How does a small protein grip a surface built mostly from helices? Our target, a bacterial VapC family toxin of a type II toxin-antitoxin system, presents leucines, valines and tryptophans bordered by polar and charged groups. A binder has to cover the oily parts without crowding them or stranding a charge.

Here is the target: MIVYLDNSALNRPFDDQKQARIWLETLALSVILQLIETGAVEAVRSPAQDLENSENPFALRQQWVDKCLRLARRAVALDATVKTRALDCERQGLKPLDALHVASAERAGVTHFLTCDDRLQRRYSGTMIVLNPVDFVLLWSEENP

And here is our starting binder, a 65-residue minibinder with three helices: QLREYLYRRVDELFTNPEEKKRARKVVDKALEMIKDEGMSLSEPIKEPLEIMEEFEEEEEEEEEQ

Predicted complex (target, then binder):
Amino acid sequence: MIVYLDNSALNRPFDDQKQARIWLETLALSVILQLIETGAVEAVRSPAQDLENSENPFALRQQWVDKCLRLARRAVALDATVKTRALDCERQGLKPLDALHVASAERAGVTHFLTCDDRLQRRYSGTMIVLNPVDFVLLWSEENP
Amino acid sequence: QLREYLYRRVDELFTNPEEKKRARKVVDKALEMIKDEGMSLSEPIKEPLEIMEEFEEEEEEEEEQ
Repeated sequence: MIVYLDNSALNRPFDDQKQARIWLETLALSVILQLIETGAVEAVRSPAQDLENSENPFALRQQWVDKCLRLARRAVALDATVKTRALDCERQGLKPLDALHVASAERAGVTHFLTCDDRLQRRYSGTMIVLNPVDFVLLWSEENP
Repeated sequence: QLREYLYRRVDELFTNPEEKKRARKVVDKALEMIKDEGMSLSEPIKEPLEIMEEFEEEEEEEEEQ
């Protein structure tokens, strides 16, 4: 499995932990980061994550995302193929940054795109399985008992 | 203890039995990974868990006052 975590997933620890969904997604993120660190799952990163992270006004949150992204052992460039695919994804209804994320992940051969954004999950059409982090942990656990 | 903390949070946050079952599976996996490594958590794992625990501690202090 090759995964890509978007910034909605990476920032979950800083969201309201009184909400059951957010609390569980944060715990799932912790598991996924451990799977990446041990090499059980391969993670990919792209400049799209850095671009979105640069817009975060909270320095400690930026530093957290940077730490997470350093676990990724492979990076993809924003080449012309990625940019062309991103424009196509925008025309299909994805936000500009979401389009860069999914186009970059596709280019890198990502199998599972991990996001907490339900709108992205519903609107994405392409080669990857788009999952909430909770659903990914459950899927991975069943395949690796 | 972390196991007791995580299970208590599941019971507090979820009321639907099927949702509790899903949440407990995630908790079980998190605990298994910590136990299997037998080591201190790395920053990317430790930091989210600490944020979750600190948030609850602040909440309890406010309710006791």

Every structure and every effect on binding that follows is computed, a prediction model's judgment of the interface rather than a measurement. Substitutions are always in the binder, and each mutant is built from, and compared with, the best so far, the working design.

Incorporating L6H, F14W, E47S and F55Y is predicted to reduce affinity sharply. His6 and Trp14 keep their predecessors' partners, and Tyr55 finds a hydrogen bond to target Arg61. But Ser47 gives up both the salt bridge to target Lys67 and the packing on target Trp64, and the binder shifts. Those losses may outweigh the gains, so we keep the starting design.

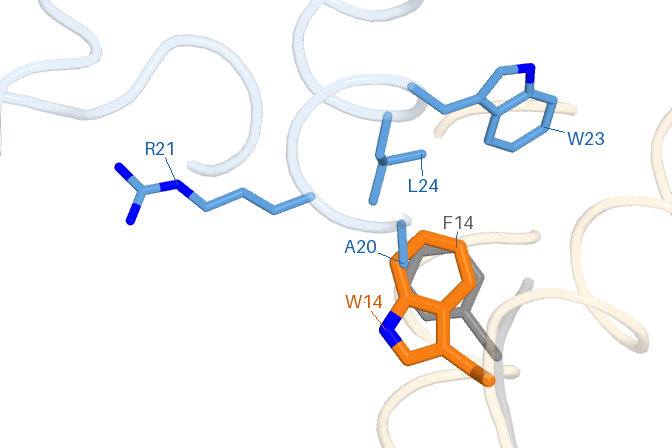
F14W beside target Ala20, Trp23 and Leu24, with the old side chain gray, the new one orange and target residues blue. These views use one predicted model apiece and draw its polar contacts as dashes; the discussion ignores those that don't recur across predictions.

Computationally, the binder carrying K29M, M33I, L41A and P48I binds favorably compared with the working design. In helix 3, proline reached target Pro13 and Trp64; Ile48 adds Thr26, Leu29 and Ser30. In helix 2, Met29 brings an uncharged chain to target Val31, while Ile33 keeps most of its predecessor's contacts. The backbone of loop residue Ala41 hydrogen-bonds to target Gln34. Fuller nonpolar packing is a plausible cause, and all four substitutions carry forward.

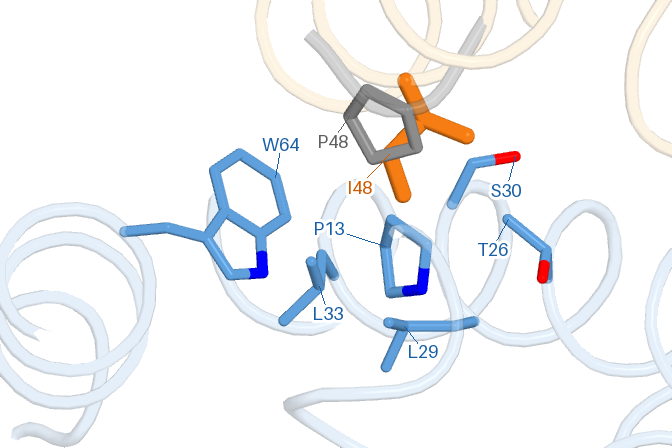
P48I among target Pro13, Thr26, Leu29, Ser30 and Trp64.

Binding-wise, the A23L, I45Q mutant is predicted to be severely impaired. Ala23 in helix 2 sat against target Leu24, and Ile45 in helix 3 against target Ser30 and Gln34. The model can no longer place the binder reliably, so crowding at 23 and added polarity at 45 are only suspects.

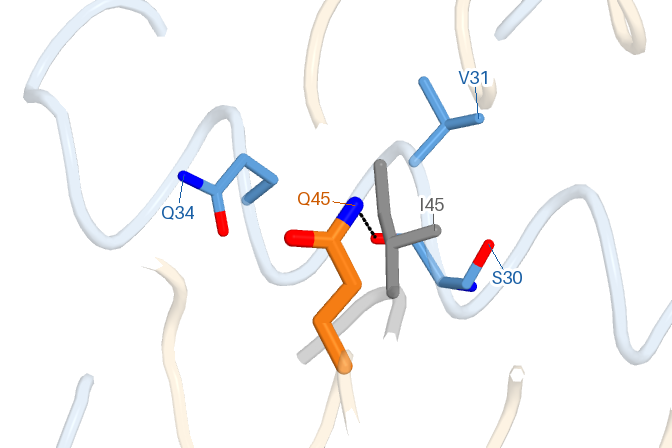
I45Q with target Ser30, Val31 and Gln34.

Our model estimates that A23I with S42T greatly diminishes binding. Again no trustworthy complex emerges. Loop residue Ser42 only grazed target Gln34, so suspicion falls more on a large side chain facing target Leu24.

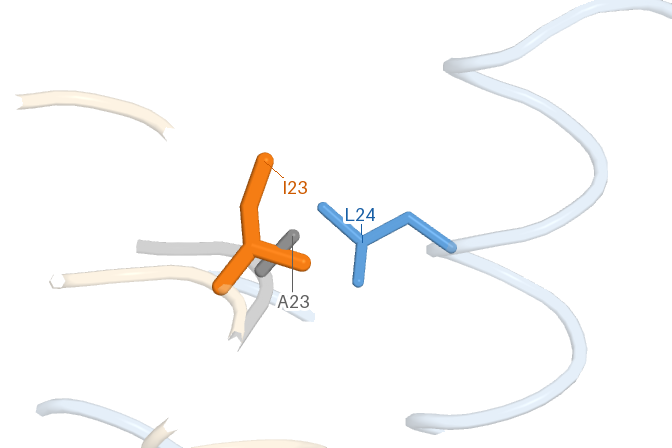
A23I next to target Leu24.

The F14M, K25Y, V27F, P44E mutant is expected to bind far less avidly than the working design. The original residues lay against target Ala20, Leu24, Leu138, Leu27 and Leu33, and Pro44 also touched target Glu37. A glutamate there could be repelled, and the new rings could crowd, but with the binder's position uncertain we cannot tell.

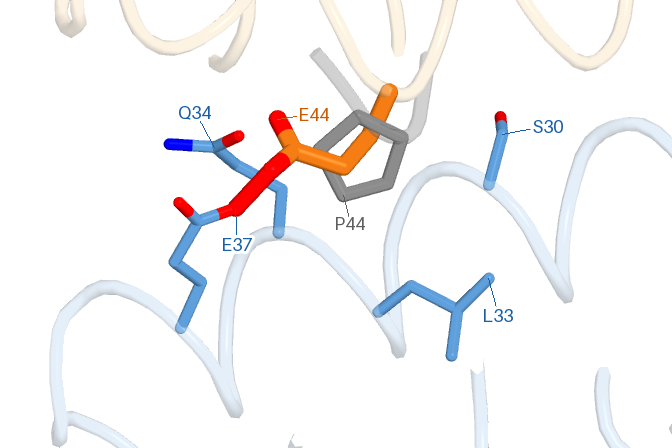
P44E near target Leu33, Gln34 and Glu37.

Incorporating A23L and P44T is expected to reduce affinity steeply. The binding geometry is again unresolved. Leucine at 23 recurs, which fits a tight space beside target Leu24, though removing proline from target Leu33 could matter too.

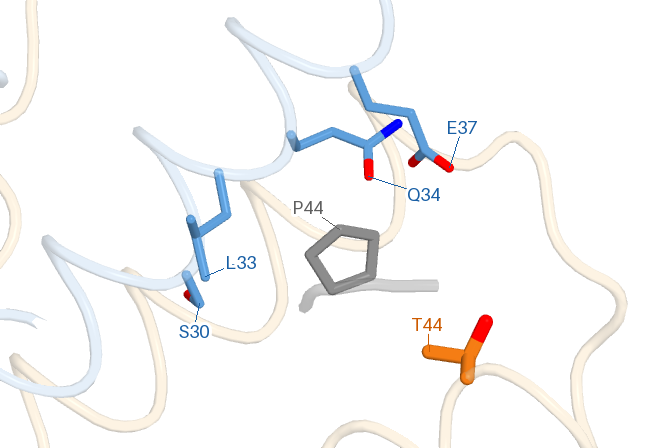
P44T, laid onto the earlier design's pose, with target Leu33, Gln34 and Glu37.

Computationally, the mutant carrying M29K, E37K, P44L and I48A binds unfavorably compared with the working design. Ala48 retains only target Trp64, and Lys29 lets go of target Val31. Binder Lys37 loses glutamate's hydrogen bond to target Gln34, while Leu44 leaves that glutamine and reaches target Leu71. Much of the packing we gained earlier is undone, which probably contributes.

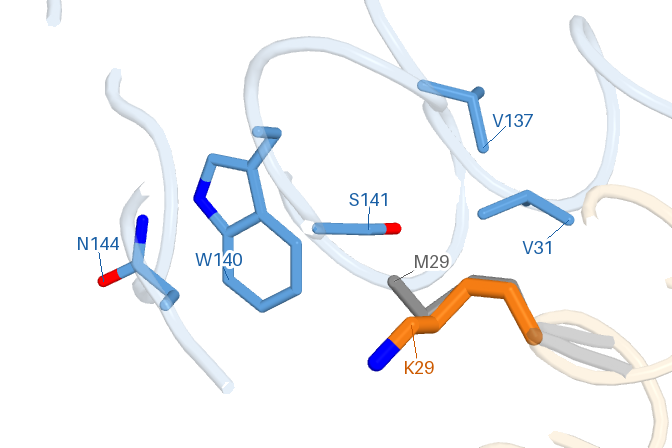
M29K with target Val31, Val137, Trp140 and Ser141.

Binding-wise, the A23V, K25R, A30Y, I45L mutant is predicted to be essentially unchanged. Where alanine hardly touched, Tyr30 spreads over target Leu27, Ala28, Val31 and Val137. But Arg25 leaves target Leu138, Leu45 leaves target Gln34, and binder Arg22 loses its salt bridge to target Asp135. Gains and losses may cancel. Notice that valine is tolerated at 23 in this company, though it only brushes target Leu24. The working design stays.

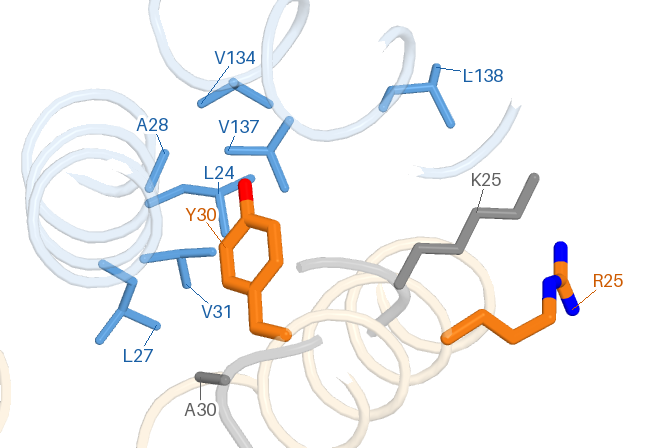
A30Y and K25R with target Leu27, Ala28, Val31, Val137 and Leu138.

Our model estimates that F14M with P44K diminishes binding substantially. Met14 keeps phenylalanine's partners, target Ala20 and Leu24. Lys44 forms a salt bridge with target Glu37 but abandons Leu33 and Gln34, and other binder contacts with Leu27 and Ser30 disappear. An exposed ion pair competes with water and may be poor payment for that packing.

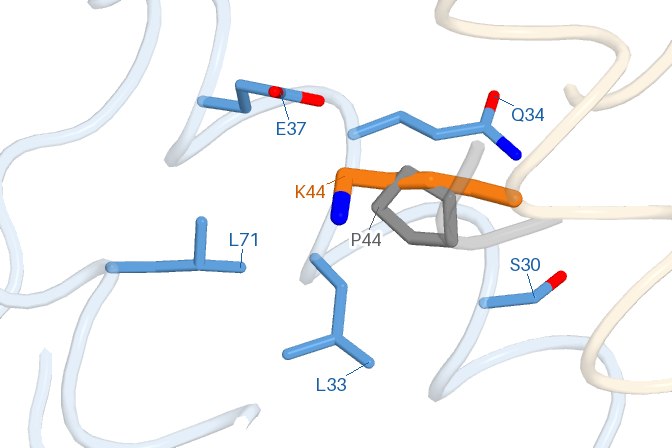
P44K with target Leu33, Gln34 and Glu37.

The R9K, P44A mutant is predicted to bind less avidly than the working design. In helix 1, Lys9 still lies on target Trp23 but lacks arginine's hydrogen bond to the backbone of target Gln17. Ala44 sheds proline's contacts and merely skims target Trp64, and the loop's hydrogen bond to target Gln34 goes. Either substitution could be responsible.

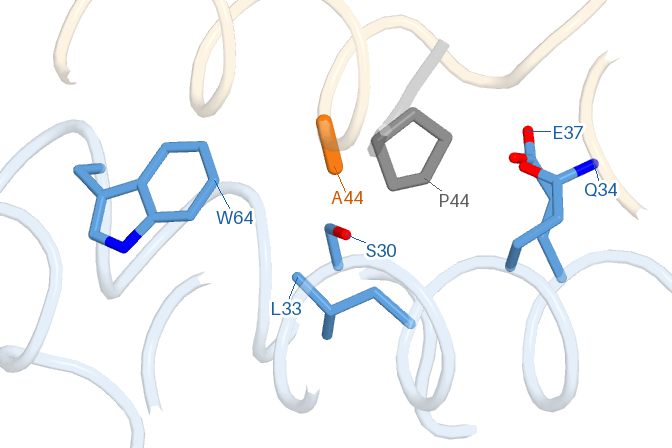
P44A with target Leu33, Gln34, Glu37 and Trp64.

Incorporating V26A, I33M, P44L and I48A is predicted to reduce affinity drastically. Val26 in helix 2 nestled among target Leu24, Leu27, Ala28 and Val137. Trimming both it and Ile48 plausibly hollows out the interface, but there is no dependable structure to check.

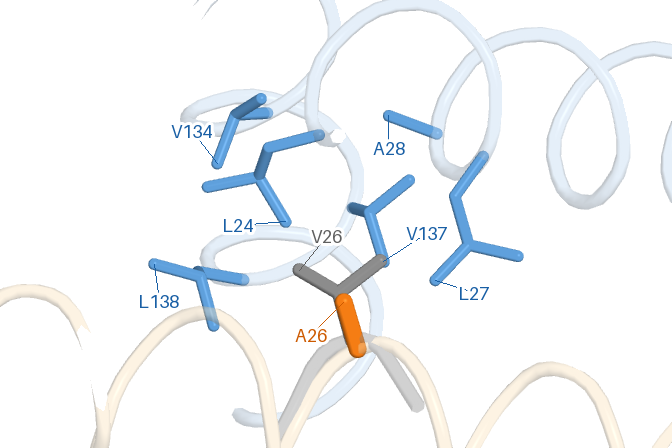
V26A among target Leu24, Leu27, Ala28 and Val137.

Computationally, the binder carrying S42A and M52L binds better than the working design. Ala42, like serine, scarcely meets target Gln34. In helix 3, Leu52 keeps methionine's hold on target Trp23 and Thr26 and adds Gln17. A less flexible hydrophobic chain may suit this spot, although the contacts change little. We keep both substitutions.

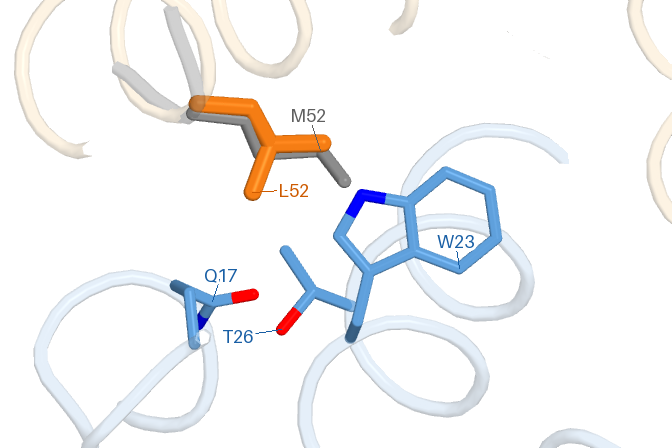
M52L with target Gln17, Trp23 and Thr26.

Binding-wise, the L13F, I45F mutant is predicted to be improved. At the end of helix 1, leucine touched target Ala20 and Trp23; Phe13 also covers Lys18 and Gln19. Phe45 keeps isoleucine's partners, target Ser30 and Gln34, and binder Tyr5 gains a hydrogen bond to target Trp23. The broad rings may cover these surfaces better, and this becomes the working design.

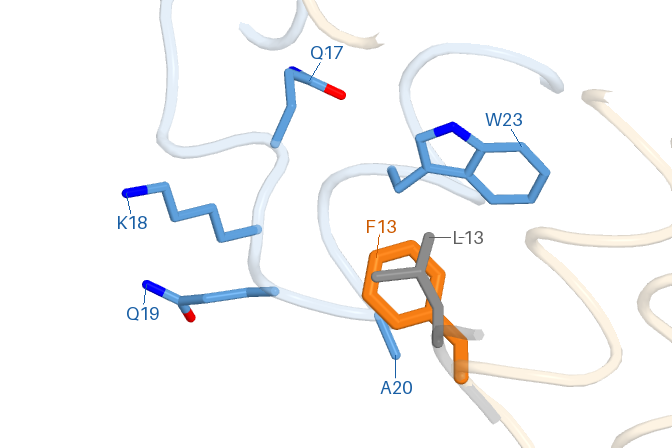
L13F against target Lys18, Gln19, Ala20 and Trp23.

Our model estimates that A30L with E47W diminishes binding. Leu30 reaches only target Leu27, as alanine did. Trp47 packs on target Phe14 and Trp64 but forfeits the salt bridge to Lys67. As with serine earlier, losing that acid accompanies a worse prediction, suggesting that the charge matters.

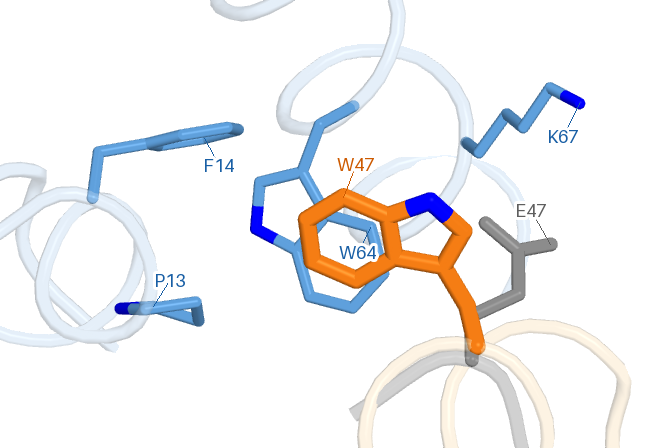
E47W with target Phe14, Trp64 and Lys67.

The A41L, P44Y mutant is expected to bind much less avidly than the working design. Leu41 gains packing on target Leu33 and Gln34, while Tyr44 trades target Leu33 and Trp64 for Leu71. Binder Ala42, which by now hydrogen-bonds through its backbone to target Gln34, loses that bond. The added bulk may displace the loop.

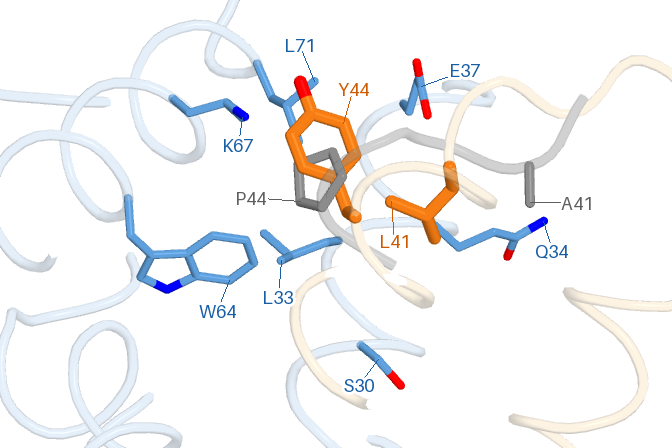
P44Y and A41L with target Leu33, Gln34, Lys67 and Leu71.

Incorporating L6F, I51L, E59Q and E61A is predicted to boost affinity. In helix 1, Phe6 extends leucine's contact with target Trp23 to Leu27. In helix 3, Leu51 settles onto target Pro13, which isoleucine only grazed. Positions 59 and 61 shed negative charge but make little or no contact. Closer packing may be the reason, even though binder Tyr5 loses its hydrogen bond. All four substitutions are kept.

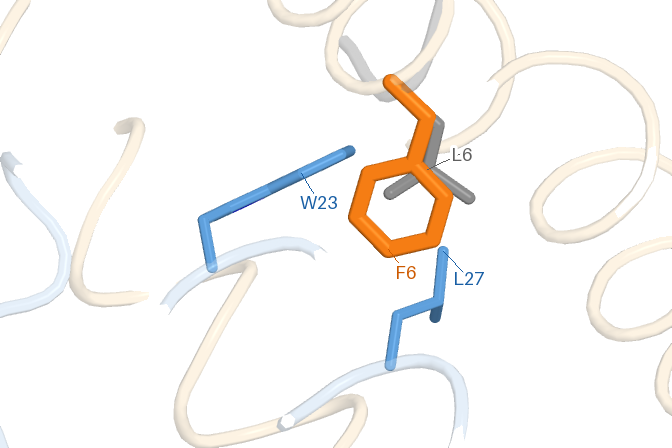
L6F with target Trp23 and Leu27.

That gives us the best design overall, confidently modelled and predicted to bind far better than the start: QLREYFYRRVDEFFTNPEEKKRARKVVDMALEIIKDEGMSAAEPFKEILELLEEFEEEQEAEEEQ

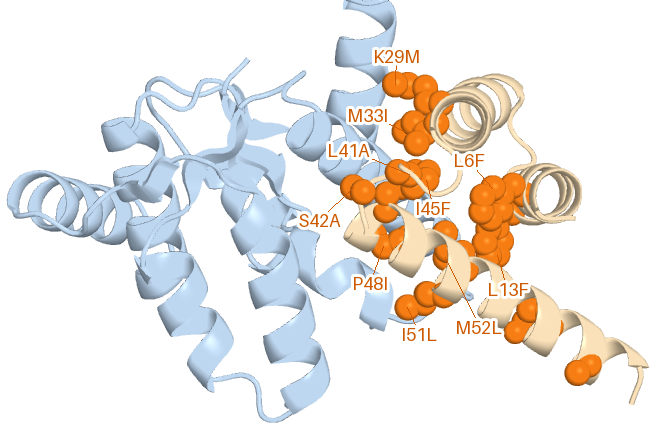
The final complex, with the target pale blue, the binder pale orange and side chains that differ from the start as orange spheres.

So what does this target want? Remembering that substitutions always came in groups, the predictions favor hydrophobic side chains sized to their places. Around target Trp23 and Leu27, that means phenylalanine at binder positions 6 and 13 and leucine at 52. Binder Val26 covers target Leu24 to Ala28, and Met29 bridges target Val31 and Val137. Along helix 3, Phe45, Ile48 and Leu51 cover the patch running from target Ser30 to Pro13. At the margins, the favored designs keep binder Glu47 paired with target Lys67 and binder Arg22 with target Asp135.

The predictions also favor a small residue at 23, alanines at 41 and 42 where the loop backbone meets target Gln34, and proline at 44, since every mutant replacing it fares worse. They argue against leucine or isoleucine at 23, alanine at 26 or 48, a bulkier loop, and trading established packing for an exposed salt bridge.